A binder for this site on the DUF5678 domain-containing protein has to cover exposed aliphatic and aromatic side chains while accommodating the acidic groups among them and the polar backbone of a neighboring strand.

Target sequence: MNKMKGISMDVQENLLELEDMDRWYTEHFDELVDKYPGKTIAVVNEKIVAIEETEKMAYQIAQQFHPDSTPLVVYIPINEELECLL

Starting design, a 93-residue minibinder: SREKMLKYYEKTLKELEEEYKEKGGEDVEVAIILVKIIIKVLKTPDEELKEAIKESRKEFIEILAQISPDVIQGVQEYSNQAFTIFIILEKSQ

This is the structural model for those sequences.
């Protein structure tokens, strides 16, 4: 019996999904900082479905309306926080 | 500044390592790994930073792809912080 070494199909699917989320976040970062500073957003299928004060609230709203999807939930920094990094 | 962020994450790492010693937990174990990568990037000289960030993005994604959704949710704070830091540092170059 051949045993394959490598990435399982589930891990491979996760890699593609995470790469897509990273690309979306990177491409939209400037817009997000401009529009939603200090907010936490939840994104499903490349659409913002919740804009809240906390990750818990954003996740709960995304889960309520999109129960079969895993949302990207991310806090958007304010300009002061961005300047602290530079 | 990078120095201030480095001190913040070095303190975070110490606290996570103490928590792991006391209670364990896969989420704490993964958080330690992610924070170590953040620290590595923050210590990288400007001339090498773009390549280090590219490698670190890949490393983060590969780690996150191999853990369960519950563990991803438990470390989401650190992964989001890391990707935000990567974007900001890349833009400064």
């Amino acid at each position: 019996m051949n045993k394959m070494k490598g990435i399982s199909m589930d891990v491979q699917e996760n890699l593609l999904e995470l790469e897509d989320m990273d690309r979306w976040y990177t491409e939209h970062f400037d817009e997000l900082v401009d529009k939603y500073p200090g907010k936490t957003i939840a994104v499903v299928n490349e659409k913002i479905v919740a804009i809240e004060e906390t990750e818990k609230m954003a996740y709960q709203i995304a889960q309520q309306f999109h129960p079969d999807s895993t949302p990207l939930v991310v806090y958007i920094p304010i300009n002061e926080e961005l300047e602290c990094l530079l | 500044s990078r120095e201030k962020m480095l001190k913040y994450y070095e303190k975070t790492l110490k606290e996570l390592e103490e928590e792991y010693k006391e209670k364990g937990g896969e989420d704490v174990e993964v958080a330690i790994i992610l924070v170590k990568i953040i620290i590595k990037v923050l210590k990288t000289p400007d001339e090498e930073l773009k390549e280090a960030i590219k490698e670190s993005r890949k490393e983060f994604i590969e780690i996150l792809a191999q853990i369960s959704p519950d563990v991803i949710q438990g470390v989401q704070e650190y992964s989001n912080q890391a990707f935000t830091i990567f974007i900001i540092l890349e833009k400064s170059q």

All structures and binding changes described here are computed, and none has been checked by measurement. Each trial modifies the running best, which is initially the starting design.

The first trial changes Arg57 to Ala in the binder's third helix, where the arginine forms a salt bridge with target Asp22 and a hydrogen bond to target Thr26. The variant is predicted to bind more weakly. Alanine keeps no lasting contact, so losing these polar links is the likely cost.

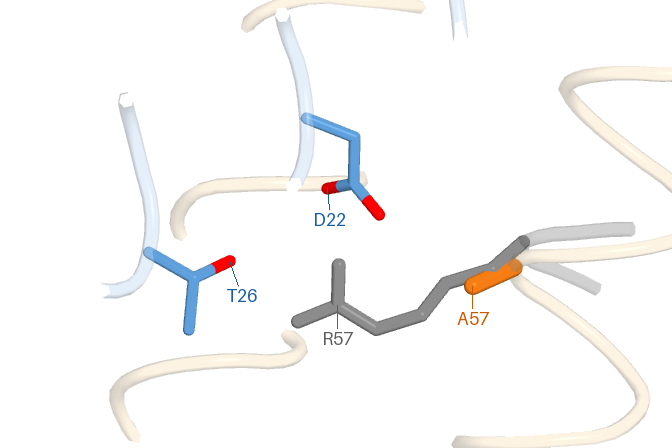
Arg57 to Ala beside target Asp22 and Thr26, with the old side chain gray, the new one orange and target residues blue. Throughout, dashed lines are the polar contacts of just the one model drawn; the description keeps to bonds found in a majority of the models.

In the binder's fourth helix, Ile87 to Ala shortens a side chain resting on target Tyr25, Thr26 and Phe29. This design ranks worse. Alanine still meets both rings but loses Thr26, and several backbone hydrogen bonds rearrange elsewhere. A methyl group probably covers too little of this patch.

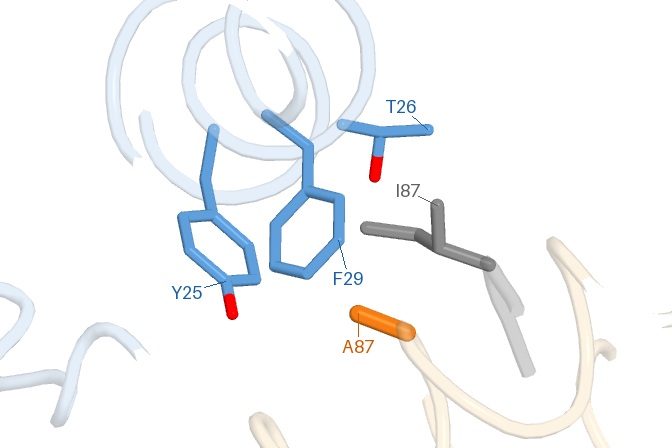
Ile87 to Ala, with target Tyr25, Thr26 and Phe29.

Two third-helix replacements come together, Ile61 to Asn and Glu62 to Leu. The isoleucine lies against target Leu15, Leu18, Glu19 and Asp22, while the glutamate only grazes Leu15. The pair is predicted to be neutral. Asparagine keeps Leu18 and hydrogen bonds to Asp22, perhaps offsetting lost packing, and the new leucine brushes target Ile7 and Leu15.

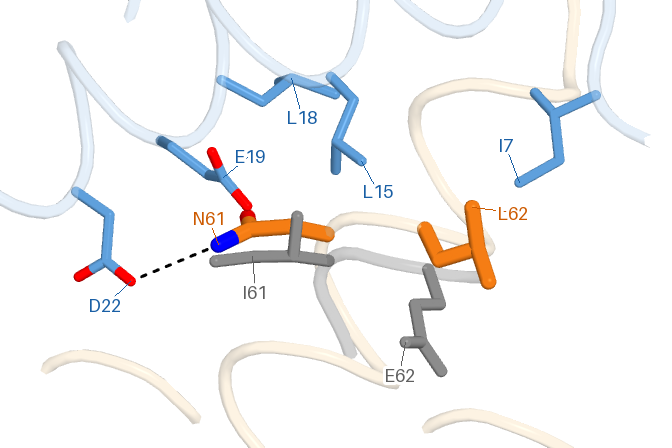
Ile61 to Asn and Glu62 to Leu, with target Ile7, Leu15, Leu18, Glu19 and Asp22.

Arg57 to Lys changes the cation that engages target Asp22 and Thr26. The ranking hardly moves. Lysine retains both the salt bridge and the hydrogen bond, suggesting that either long, positive side chain can serve.

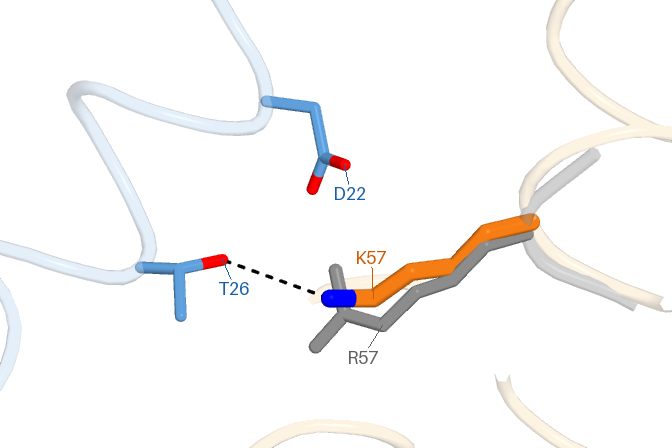
Arg57 to Lys, with target Asp22 and Thr26.

Ala65 to Ile enlarges a third-helix residue that sits against target Asn14 and Leu15 and hydrogen bonds to Asn14 through its backbone. Predicted binding is much weaker. Isoleucine touches target Leu15 and Leu18 but loses Asn14, possibly because its bulk prevents the helices from approaching closely.

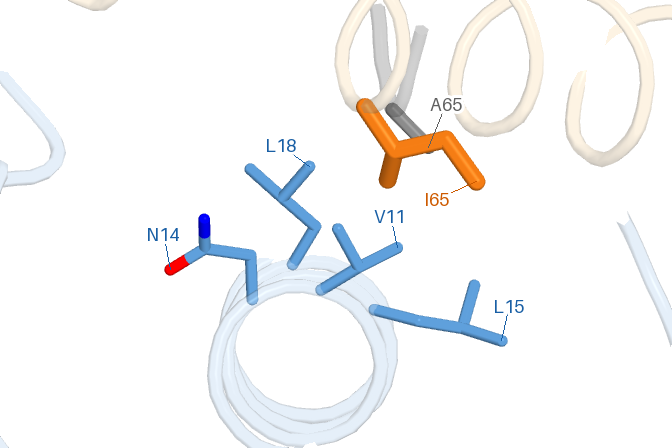
Ala65 to Ile, with target Val11, Asn14, Leu15 and Leu18.

The next trial combines Ala65 to Leu, at the contact with target Asn14 and Leu15, and Phe83 to Leu, where the fourth helix meets target Asp22 and Tyr25. It scores far below the running best. Binder Leu83 keeps both partners, while Leu65 adds target Val11 but loses the backbone hydrogen bond. Crowding at position 65 is plausible, though either replacement could contribute.

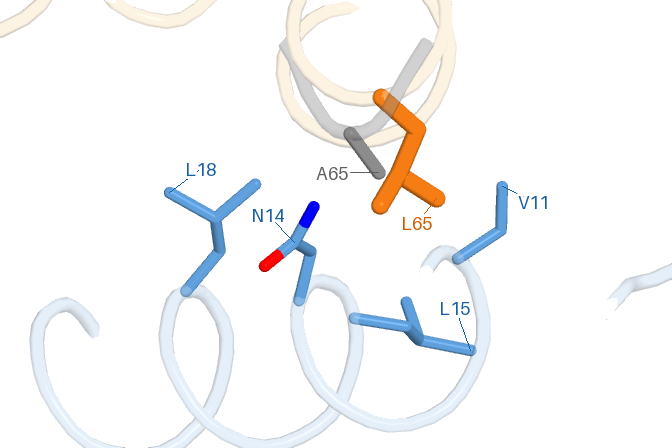
Ala65 to Leu, with target Val11, Asn14, Leu15 and Leu18.

Asn80 to Ser alters a fourth-helix residue that hydrogen bonds to the backbone of target Val73 and touches Val74. The variant is predicted to bind more tightly and becomes the running best. Serine keeps Val74 and bonds instead to target Glu55 and the Tyr75 backbone, while binder Pro69 and Ile72 gain contacts with target Tyr59. The shorter polar side chain may let the helix settle more snugly.

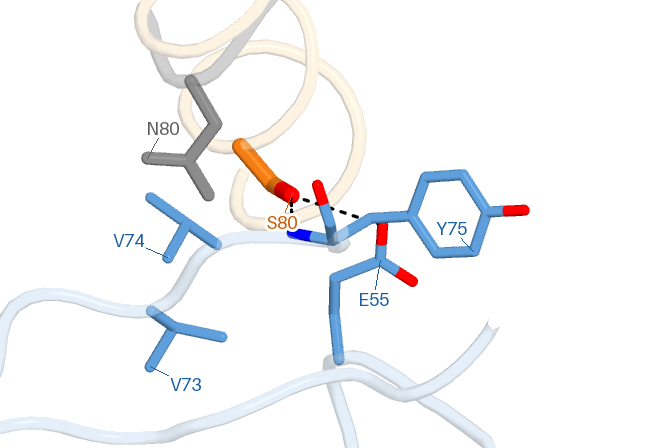
Asn80 to Ser, with target Glu55, Val73, Val74 and Tyr75.

On that background, Ile61 to Leu moves the branch point of the side chain facing target Leu15, Leu18, Glu19 and Asp22. The replacement is computed to be favorable and is carried forward. Leucine keeps all but Leu15, and binder Ile72 reaches target Thr70. Leucine's shape or greater helix propensity may help, but the contacts alone do not explain the gain.

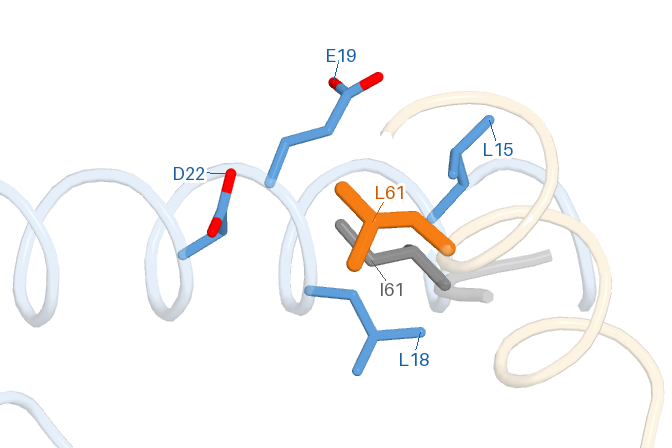
Ile61 to Leu, with target Leu15, Leu18, Glu19 and Asp22.

Leu64 to Arg puts a charge on a third-helix position touching target Leu18. It scores about level with the running best and is not kept. Arginine also lies against Leu18, presumably using its aliphatic stem in place of leucine.

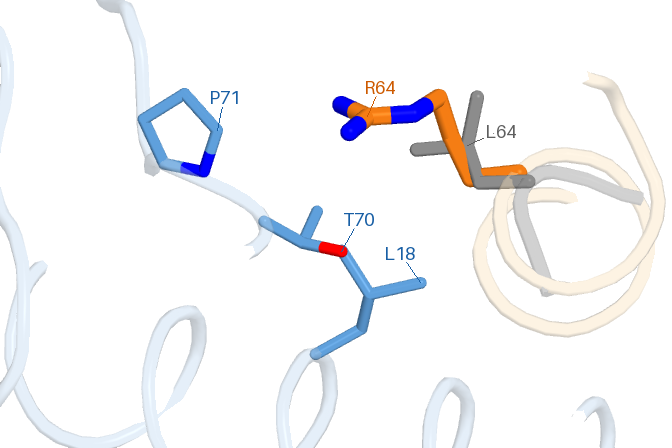
Leu64 to Arg, with target Leu18, Thr70 and Pro71.

Arg57 to Ala is now tried alongside binder Ser80 and Leu61, with the arginine still bonded to target Asp22 and Thr26 beforehand. The effect is predicted to be strongly deleterious. Alanine scarcely reaches Asp22, and the retained replacements apparently cannot make up for the missing polar links.

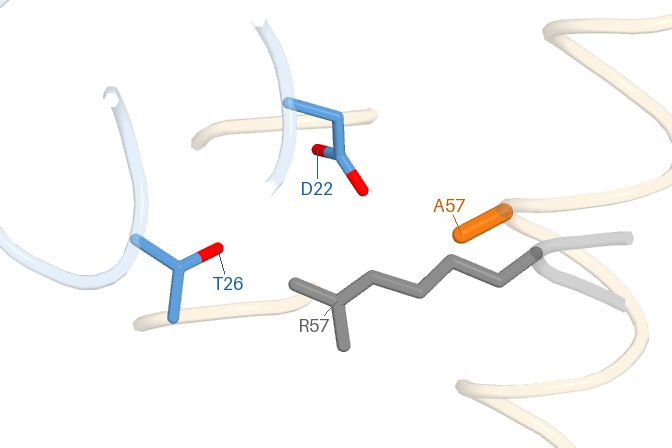
Arg57 to Ala, with target Asp22 and Thr26.

Glu90 to Lys reverses a charge in the fourth helix, at a residue in only glancing contact with target Thr26. The design ranks worse. Lysine finds no stable partner, and binder Leu61 and Ile72 lose target Leu18 and Thr70, respectively. Local contacts offer little explanation, although altered electrostatics within the binder could matter.

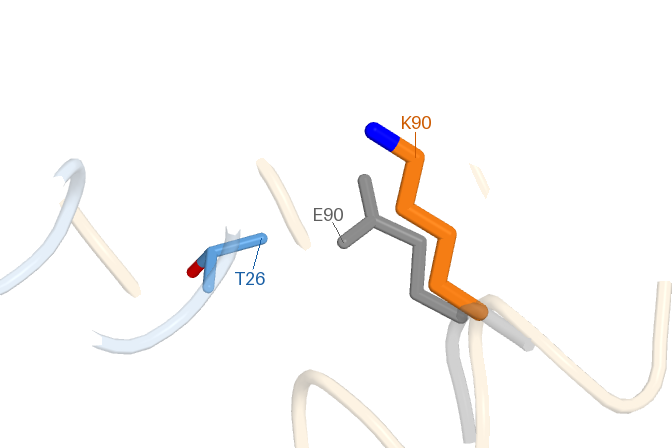
Glu90 to Lys, with target Thr26.

Earlier in that helix, Gln73 to Leu removes the amide from a residue leaning on target Tyr59. This is computed to be highly unfavorable. Leucine keeps Tyr59 and adds target Lys56, while binder Ile72 and Lys91 lose target Thr70 and Phe29, respectively. The position may prefer a polar group, but the size of the penalty is unexplained.

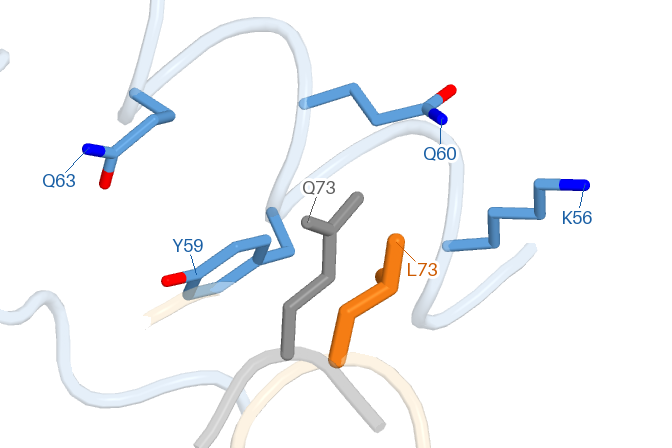
Gln73 to Leu, with target Lys56, Tyr59, Gln60 and Gln63.

Arg2 to Lys and Gln76 to Leu are made together. The first-helix arginine has no persistent target contact, whereas the fourth-helix glutamine touches target Glu55 and Tyr59 and hydrogen bonds to the Glu55 backbone. The pair scores above the running best, and both are kept. Lysine also lacks a steady partner, while leucine trades the hydrogen bond for added packing against target Val73. Nonpolar burial is a plausible cause, though neither replacement is tested alone.

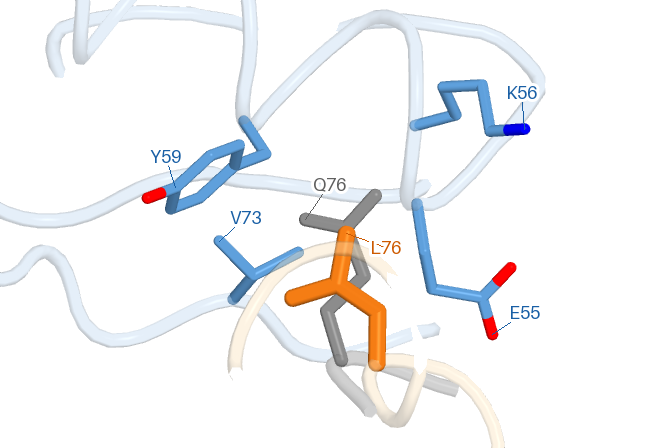
Gln76 to Leu, with target Glu55, Lys56, Tyr59 and Val73.

Ile87 to Val takes one carbon from the side chain covering target Tyr25, Thr26 and Phe29. Predicted binding is essentially unchanged, and isoleucine stays. Unlike alanine, valine holds all three contacts, so it appears large enough for the patch.

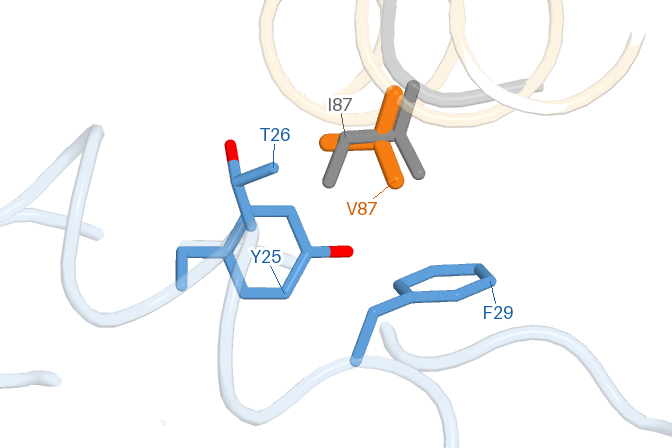
Ile87 to Val, with target Tyr25, Thr26 and Phe29.

Ala65 to Leu is then made by itself, at the contact with target Asn14 and Leu15. The variant is predicted to bind more weakly. Leucine adds target Leu18 but gives up the backbone hydrogen bond, and binder Leu61 and Gln66 lose target Asp22 and Val11, respectively. The extra volume seems to unsettle neighboring contacts.

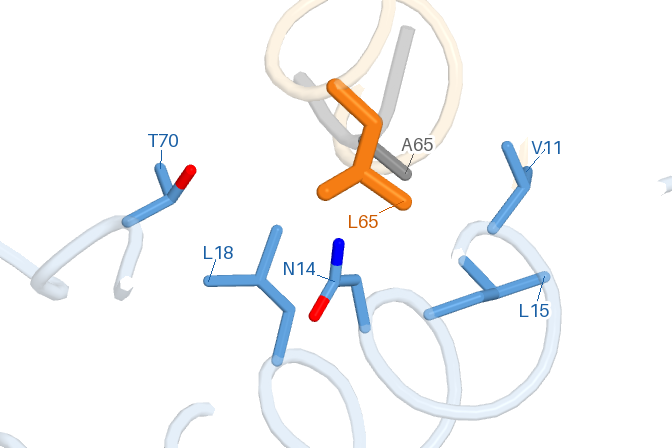
Ala65 to Leu, with target Val11, Asn14, Leu15, Leu18 and Thr70.

Ala65 to Glu brings a carboxylate to the same spot beside target Asn14 and Leu15. It ranks far worse than the running best. Glutamate makes its own hydrogen bond to Asn14, but the backbone bond and the Leu15 contact disappear. A charge near nonpolar target residues probably compounds the cost of size.

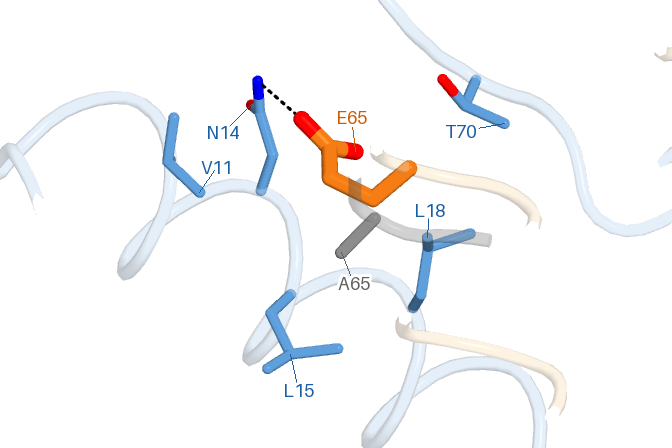
Ala65 to Glu, with target Val11, Asn14, Leu15, Leu18 and Thr70.

Glu62 to Leu, on its own, replaces a side chain that now rests against target Leu15. The replacement is predicted to be neutral and is not retained. Leucine contacts target Ile7 instead, apparently an even exchange.

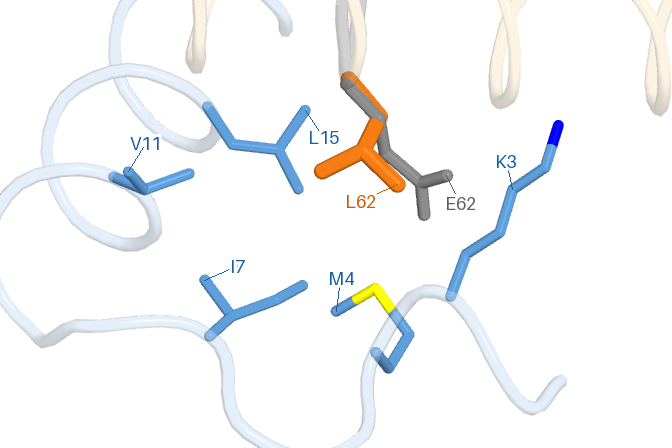
Glu62 to Leu, with target Lys3, Met4, Ile7, Val11 and Leu15.

The best design overall carries Arg2 to Lys, Ile61 to Leu, Gln76 to Leu and Asn80 to Ser. It ranks far better than the starting design, and its interface is predicted with confidence.

Final sequence: SKEKMLKYYEKTLKELEEEYKEKGGEDVEVAIILVKIIIKVLKTPDEELKEAIKESRKEFLEILAQISPDVIQGVLEYSSQAFTIFIILEKSQ

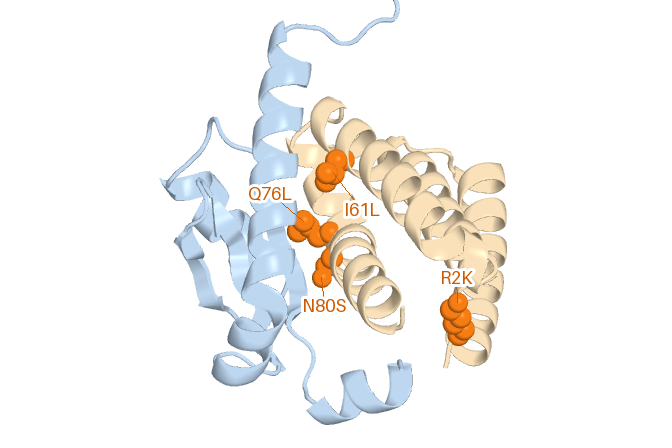
The final complex, with the target pale blue, the binder pale orange and side chains that differ from the start as orange spheres.

The predictions favor an interface carried by the binder's third and fourth helices. On the third, they call for arginine or lysine at position 57 to engage target Asp22 and Thr26, leucine at 61 against target Leu18, Glu19 and Asp22, and a small alanine at 65 beside target Asn14. On the fourth, they favor serine at 80 between target Glu55 and the Tyr75 backbone, and isoleucine or valine at 87 over target Tyr25 and Phe29. Leucine at 76, against target Tyr59 and Val73, is also favored, though tested only with lysine at 2. Binder positions 62 and 64 tolerate the alternatives tried. The predictions argue against removing the cation at 57, enlarging 65, shrinking 87 to alanine, or placing leucine at 73 or lysine at 90.